A histidine, one of three clustered on the surface of the endoribonuclease YbeY from Burkholderiales, marked one end of the site addressed by this 64-residue minibinder. Beside it ran the exposed edge of a target β-strand.

Target sequence: MTVEVGADENPDFAHDETDGAGDESDDEDAQGRDPELDLAVQYGDEIGDAQRKSLPKRKVIAEWLEPAIFSDTQFTVRFVGADEGRALNHSYRHKDYATNVLTFAYGEEPDGVTVADLVLCCPVVEKEAREQGKTLVAHYAHLLVHGALHAQGYDHERGEEDAAEMEALEIDILAKLGFPNPYR

Starting binder: MREAEKEQLVRFIAGSRRGRFRRLRVLSLTESPLSDGYVRYTYLLEVTDPDRRVLEGALYVPER

Predicted starting complex, target first:
Amino acid sequence: MTVEVGADENPDFAHDETDGAGDESDDEDAQGRDPELDLAVQYGDEIGDAQRKSLPKRKVIAEWLEPAIFSDTQFTVRFVGADEGRALNHSYRHKDYATNVLTFAYGEEPDGVTVADLVLCCPVVEKEAREQGKTLVAHYAHLLVHGALHAQGYDHERGEEDAAEMEALEIDILAKLGFPNPYR
Amino acid sequence: MREAEKEQLVRFIAGSRRGRFRRLRVLSLTESPLSDGYVRYTYLLEVTDPDRRVLEGALYVPER
């Protein structure tokens, strides 16, 4: 059934304005209604066919991100190489930035959907996984969950008391996916 | 952030959204260091979609 012109929303034409009775939770709360993830995956020109096959696939990425979204979202995940990664990070001209993931959050769309782009620089992620003793897949999962939380406004400014709250959330999500704690 | 960095941000957003925003311009940019080793650049965008309005967005960049 297609609902194109929202003529009468309720079958009972009730004029009682539901006083936000369904707005008790700002996230995942509705028991019969999980947030929906609309996911697109892109590959930069430096990412060749063999490398594409070794990267997590759209379905796997979606499985990782679904427990990390708390409202309807539209995410694009883009895997890039070093040259595109540097070009996207304009500040690298005089700085030694690590650009493992860039998160572009575009604010809430009029329909309440959170829209963001997560850009991962593959050679940086690979180097970090080796340096940290992580499997590459675990590092990608951590960075994607981290970026997804940022995209939804989960962050703590330096000096805030609740800095560990986001970290605990990440650990819980990753553990449910079968990944080790990324902060040990 | 310099004018050149704002220009790059506009180009990236316009390309990524593939014409979703008919016009877009960065009105302001505020830097906030975060506790997790990232910097959040909060930006205000003037967009047309379909009417002109102001949106707040963010760019998260690793600090080091």

All structures and binding effects here were computed, and only experiments could confirm them.

That histidine, target H150, touched binder D36, Y38 and Y60. The binder's third strand paired with the target backbone at T103 and A105, while its helix lay over target F104 and Y106. Each step mutated the parent, the best design up to that point, beginning with the starting binder.

Step 1, F12W+Y60N, was predicted to weaken affinity greatly. In the parent, helix residue F12 packed against target L88, F104 and V119, while Y60, on the third strand, lay against target T103, H150 and D155. Tryptophan added bulk at one site and asparagine removed a ring at the other. The variant could not be placed reliably, so the blame could not be divided.

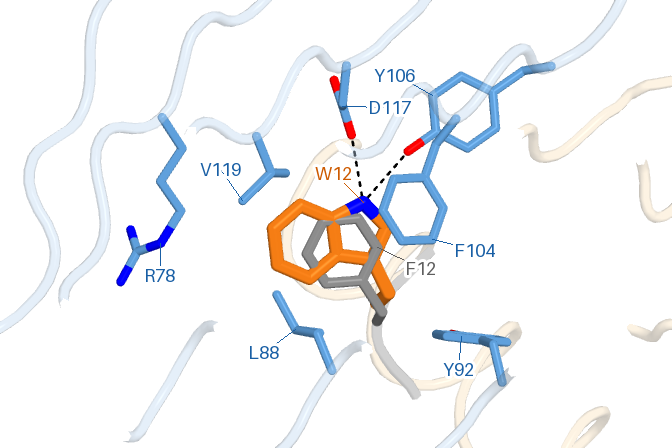
Binder F12W near target L88, F104 and V119, with the old side chain gray, the new one orange and target residues blue. Dashes in these pictures mark polar contacts in a single prediction; the text follows the consensus of the predictions, so the two can differ.

With Y60Q alone, in step 2, the binder was expected to bind far less tightly. Besides packing, the tyrosine had hydrogen-bonded to target D155 and the backbone of H150. Glutamine can also make hydrogen bonds, yet no dependable complex emerged, suggesting that the ring's reach and flat surface mattered.

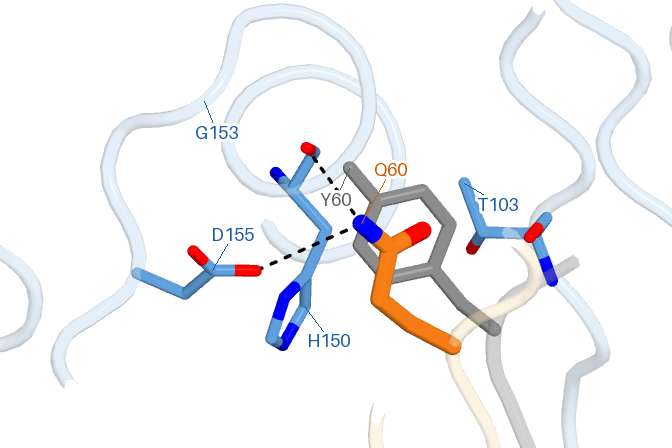
Binder Y60Q beside target T103, H150 and D155.

Step 3 checked D36N+R53V, which looked like a major downgrade in predicted binding. Binder loop residue D36 had hydrogen-bonded to target H146 and H150, and R53, on the third strand, had rested on target P110. Each mutation removed a charge, and the binder no longer found a convincing position. Asparagine may have been a poorer partner for the histidines, but it was not tried alone.

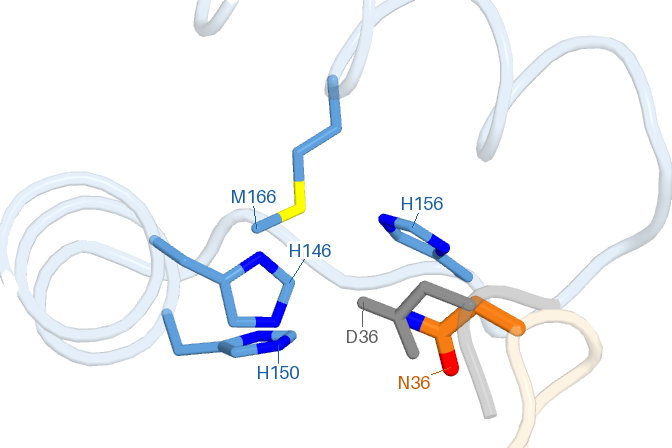
Binder D36N among target H146, H150 and H156.

Swapping in P62I at step 4 left a much weaker predicted binder. P62 had ended the binder's third strand against target V101. Isoleucine is also nonpolar, but gave no trustworthy placement, so proline's compact shape or constrained backbone probably counted for more than hydrophobicity alone.

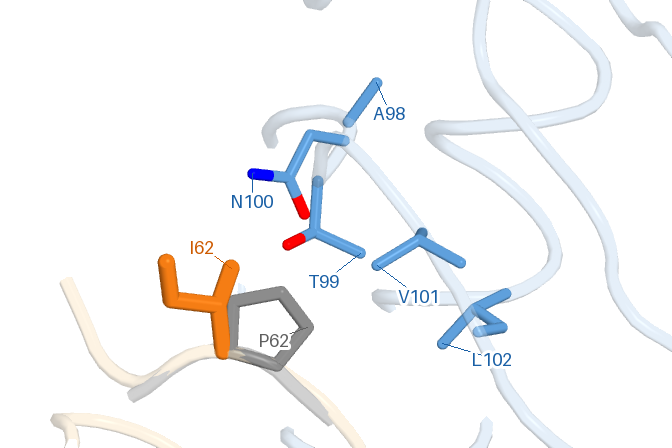
Binder P62I beside target T99, V101 and L102.

Step 5, A4L+R17A, left predicted affinity about as it was. Binder helix position 4 made no lasting contact in either form. In the following loop, A17 still touched target Y106 but lost the arginine's salt bridge to target D117. Along the helix, L9 and I13 lost packing, while Q8 reached target H94 and F12 reached target Y92. These changes may have offset one another, and the starting binder remained the parent.

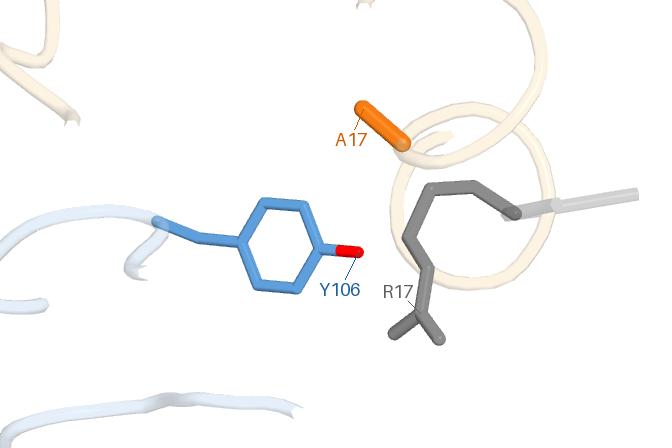
Binder R17A beside target Y106, with the old binder overlaid on the new pose.

With L34A+Y43F, in step 6, the binder was expected to bind more tightly. L34, on the first strand, had packed against target D155, H156 and E157, and alanine gave up those contacts. On the second strand, Y43 had hydrogen-bonded to the backbone of target A105, whereas F43 packed against target Y106. The binder also shifted, losing backbone bonds to target H156 and R158 while its R17 gained hydrogen bonds to target Q74 and the A116 backbone. Withdrawing a greasy leucine from a polar loop might have helped, as might the new aromatic packing. Both mutations were carried forward.

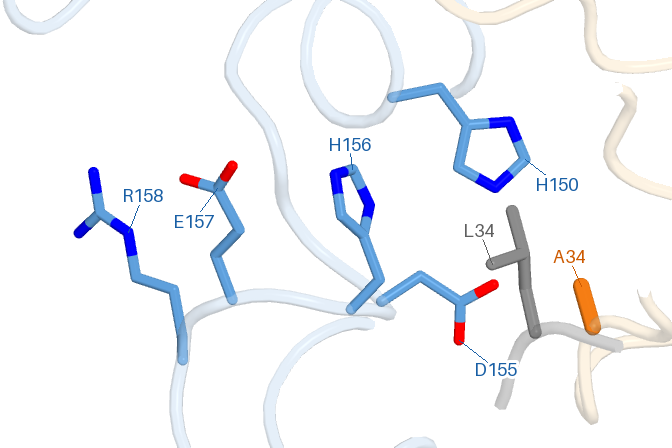
Binder L34A beside target D155, H156 and E157.

Step 7 checked D36H+A58Y, a steep downgrade in the modelling. Binder D36 had hydrogen-bonded to target H150, but H36 lay against target E160 instead. On the third strand, Y58 kept alanine's backbone bond to target A105 and added no contact with its ring. Losing the small carboxylate beside the histidines was a plausible cause, consistent with step 3, though the bulky tyrosine could have contributed.

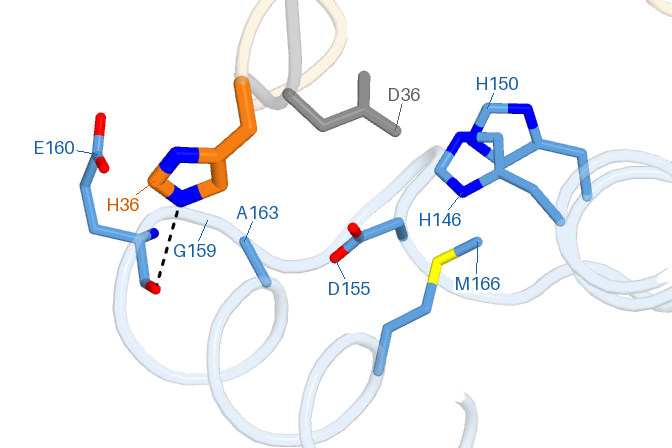
Binder D36H near target H146, H150 and E160.

Swapping in R23S+R40Y at step 8 gave a weaker predicted binder. Position 23, on the binder's first strand, only brushed the target's N-terminus before and after. R40, on the second strand, had grazed target D155, whereas Y40 made no persistent contact, and binder Y38 came off target V101. Removing two positive charges near an acidic target may have cost more than these light contacts suggested.

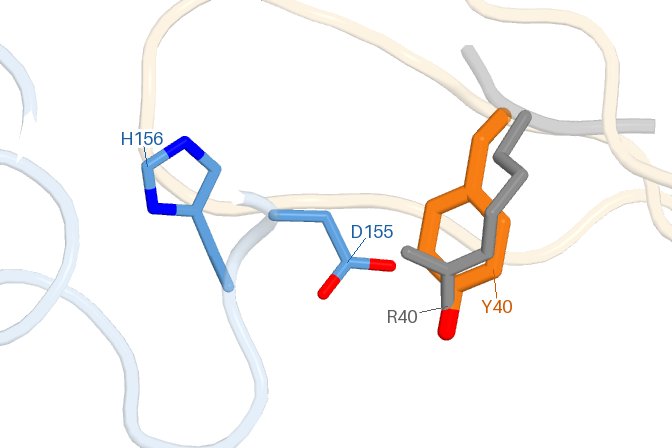
Binder R40Y near target D155 and H156.

Step 9, F12H+G57S, improved predicted affinity. Binder F12 had packed against target F104, V119 and the charged D117. Histidine kept a ring on F104 and hydrogen-bonded to D117, apparently suiting this partly polar patch. On the third strand, G57 had scarcely reached the target, while serine packed against target Y106 and hydrogen-bonded to its backbone. Either mutation could have supplied the gain, and both entered the parent.

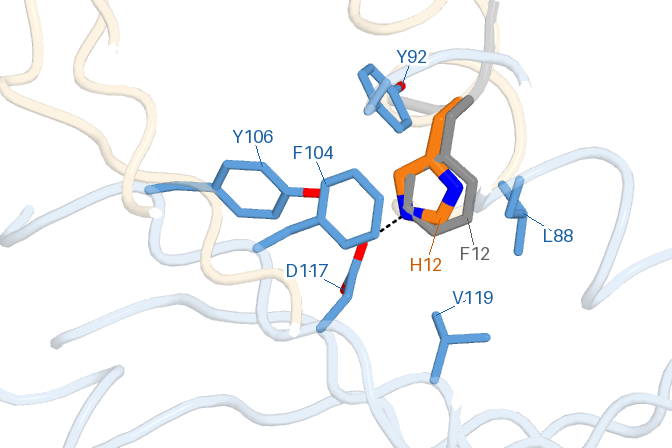
Binder F12H near target F104, D117 and V119.

With L9V, in step 10, the binder was expected to bind far less tightly. L9 had extended from the helix to target Y92 and F104, and the variant had no reliable bound arrangement. Valine is shorter and branches close to the backbone, so it may have fallen short of those rings, destabilized the helix, or both.

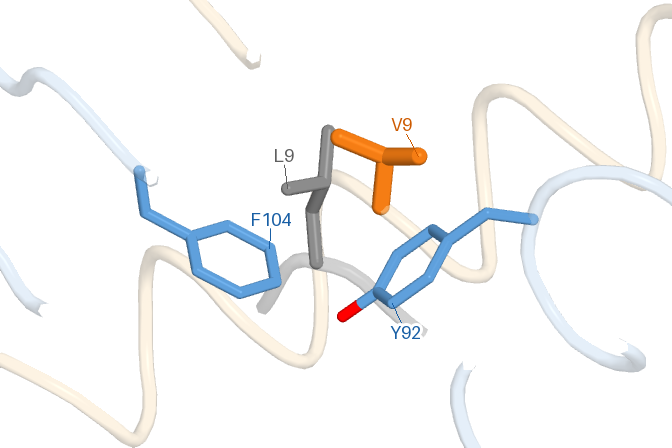
Binder L9V beside target Y92 and F104.

Step 11 checked Q8E+P62W, and the computed result was a large downgrade. On the binder helix, E8 kept glutamine's contacts with target S91 and Y92. P62 had rested on target T99 and V101, while W62 reached further, to target H142, L143 and H146. Meanwhile, binder D36 lost its hydrogen bonds to target H146, H150 and H156. The tryptophan may have crowded that cluster, gaining packing at the expense of more valuable polar contacts.

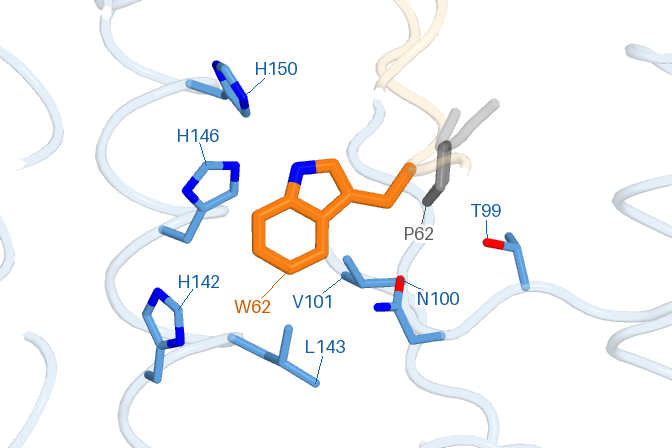
Binder P62W near target V101, H142, L143 and H146.

Swapping in G19Y at step 12 produced a stronger predicted binder. The glycine, in the loop after the helix, had made no stable contact. Tyrosine packed against target Y106, E109 and V115 and hydrogen-bonded to E109, so a ring with a polar tip seemed to suit this mixed surface. Binder R17 gained a salt bridge to target D38, while H12 and S16 lost their hydrogen bonds to target D117, which were apparently dispensable here. G19Y joined the parent.

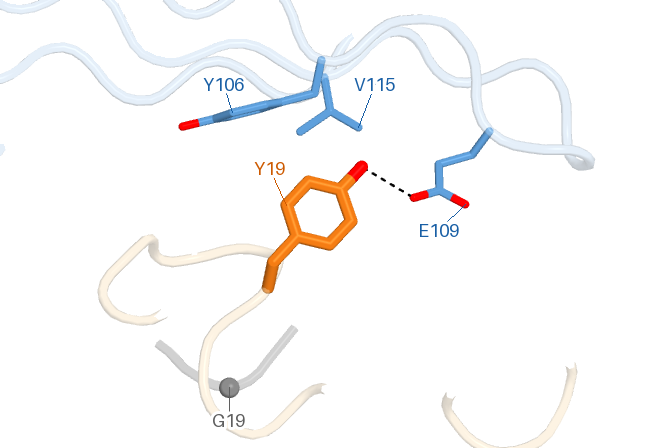
Binder G19Y near target Y106, E109 and V115, with the old binder overlaid on the new pose.

Step 13, S35T+Y41D, sharply weakened predicted affinity. Binder loop residue S35 had packed against target H156, whereas threonine only skimmed target D155 and R158, and the neighbouring D36 lost hold of target H146. On the second strand, Y41 had lain against target R93 and hydrogen-bonded to the Y92 backbone, but the short aspartate did neither. Either disruption could have explained the drop.

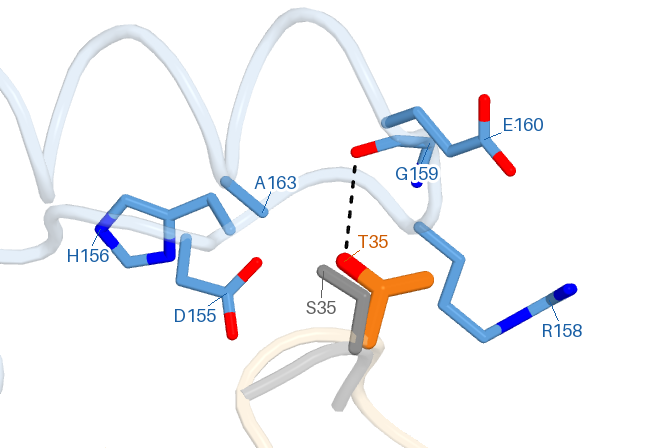
Binder S35T near target D155, H156 and R158.

With R53L+Y60R, in step 14, the binder was expected to bind much less tightly. Binder R53 had formed a salt bridge with target E109, which leucine could not replace. Arginine at position 60 might in principle have paired with target D155, but lacked the ring that had covered target T103 and H150. As with the earlier Y60 replacements, no credible complex was obtained.

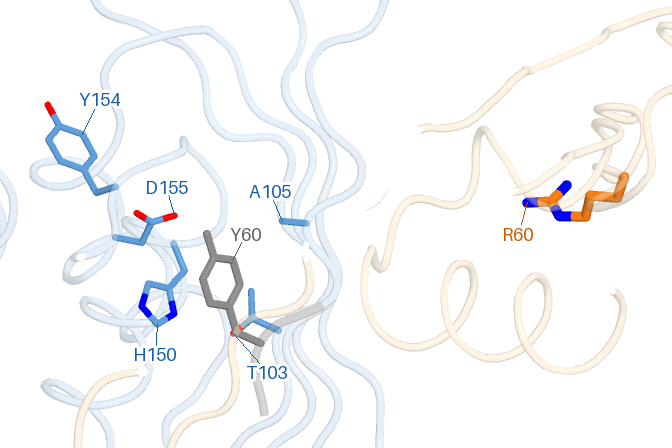
Binder Y60R near target T103, H150 and D155, with the variant overlaid on the parent's pose.

Step 15 checked Q8E+S57G, which looked like a severe downgrade in predicted binding. Binder E8 still packed against target S91 and Y92, but glycine gave up serine's packing and hydrogen bond at target Y106. The binder shifted, and its R17 lost the salt bridge to target D38. This fitted a useful role for S57, although Q8E had also appeared in step 11 and its added charge could have hurt both times.

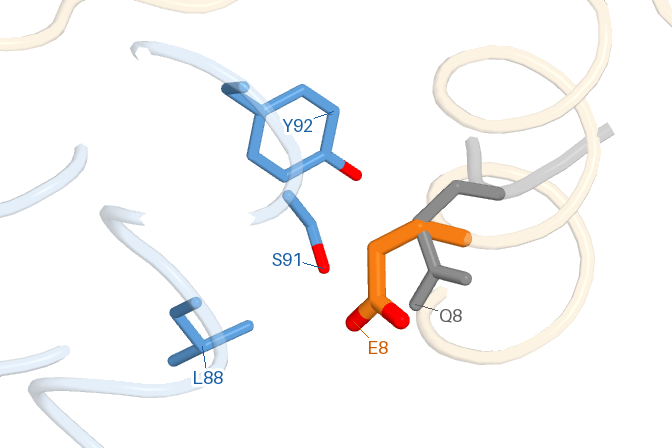
Binder Q8E near target L88, S91 and Y92.

The best design overall came from step 12 and carried F12H+G19Y+L34A+Y43F+G57S. It ranked far above the start in predicted binding, with a confidently modelled interface.

Final binder: MREAEKEQLVRHIAGSRRYRFRRLRVLSLTESPASDGYVRYTFLLEVTDPDRRVLESALYVPER

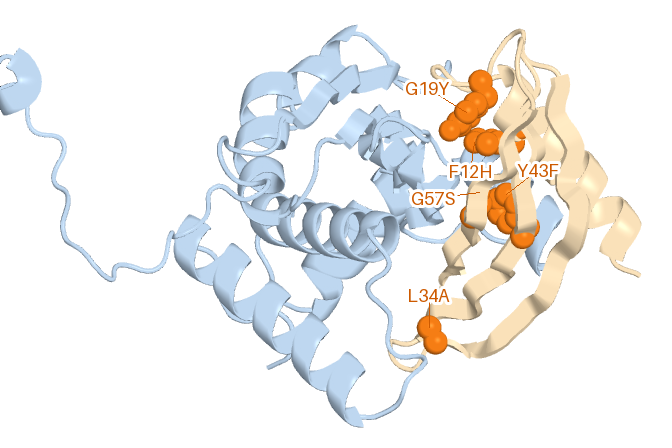
The whole final complex, with the target pale blue, the binder pale orange and side chains that differ from the start as orange spheres.

Taken together, the predictions favored a binder whose third strand paired with target T103 and A105, with tyrosine at binder position 60 and a compact proline at 62. They also favored a full-length leucine at 9 against target Y92 and F104, and a tyrosine at 19 over target Y106, E109 and V115. Single mutations supported each of those four side chains.

Paired mutations suggested, less firmly, keeping binder D36 and S35 at the target histidines, Y41 against target R93, and arginines at 40 and 53 near acidic patches. The same caution applied to a polar ring at 12, alanine at 34, phenylalanine at 43 and a small hydroxyl at 57. The changes to avoid, on these predictions, were replacing binder Y60, shortening L9, enlarging P62, disturbing the contacts with the histidines and, possibly, placing a negative charge at position 8.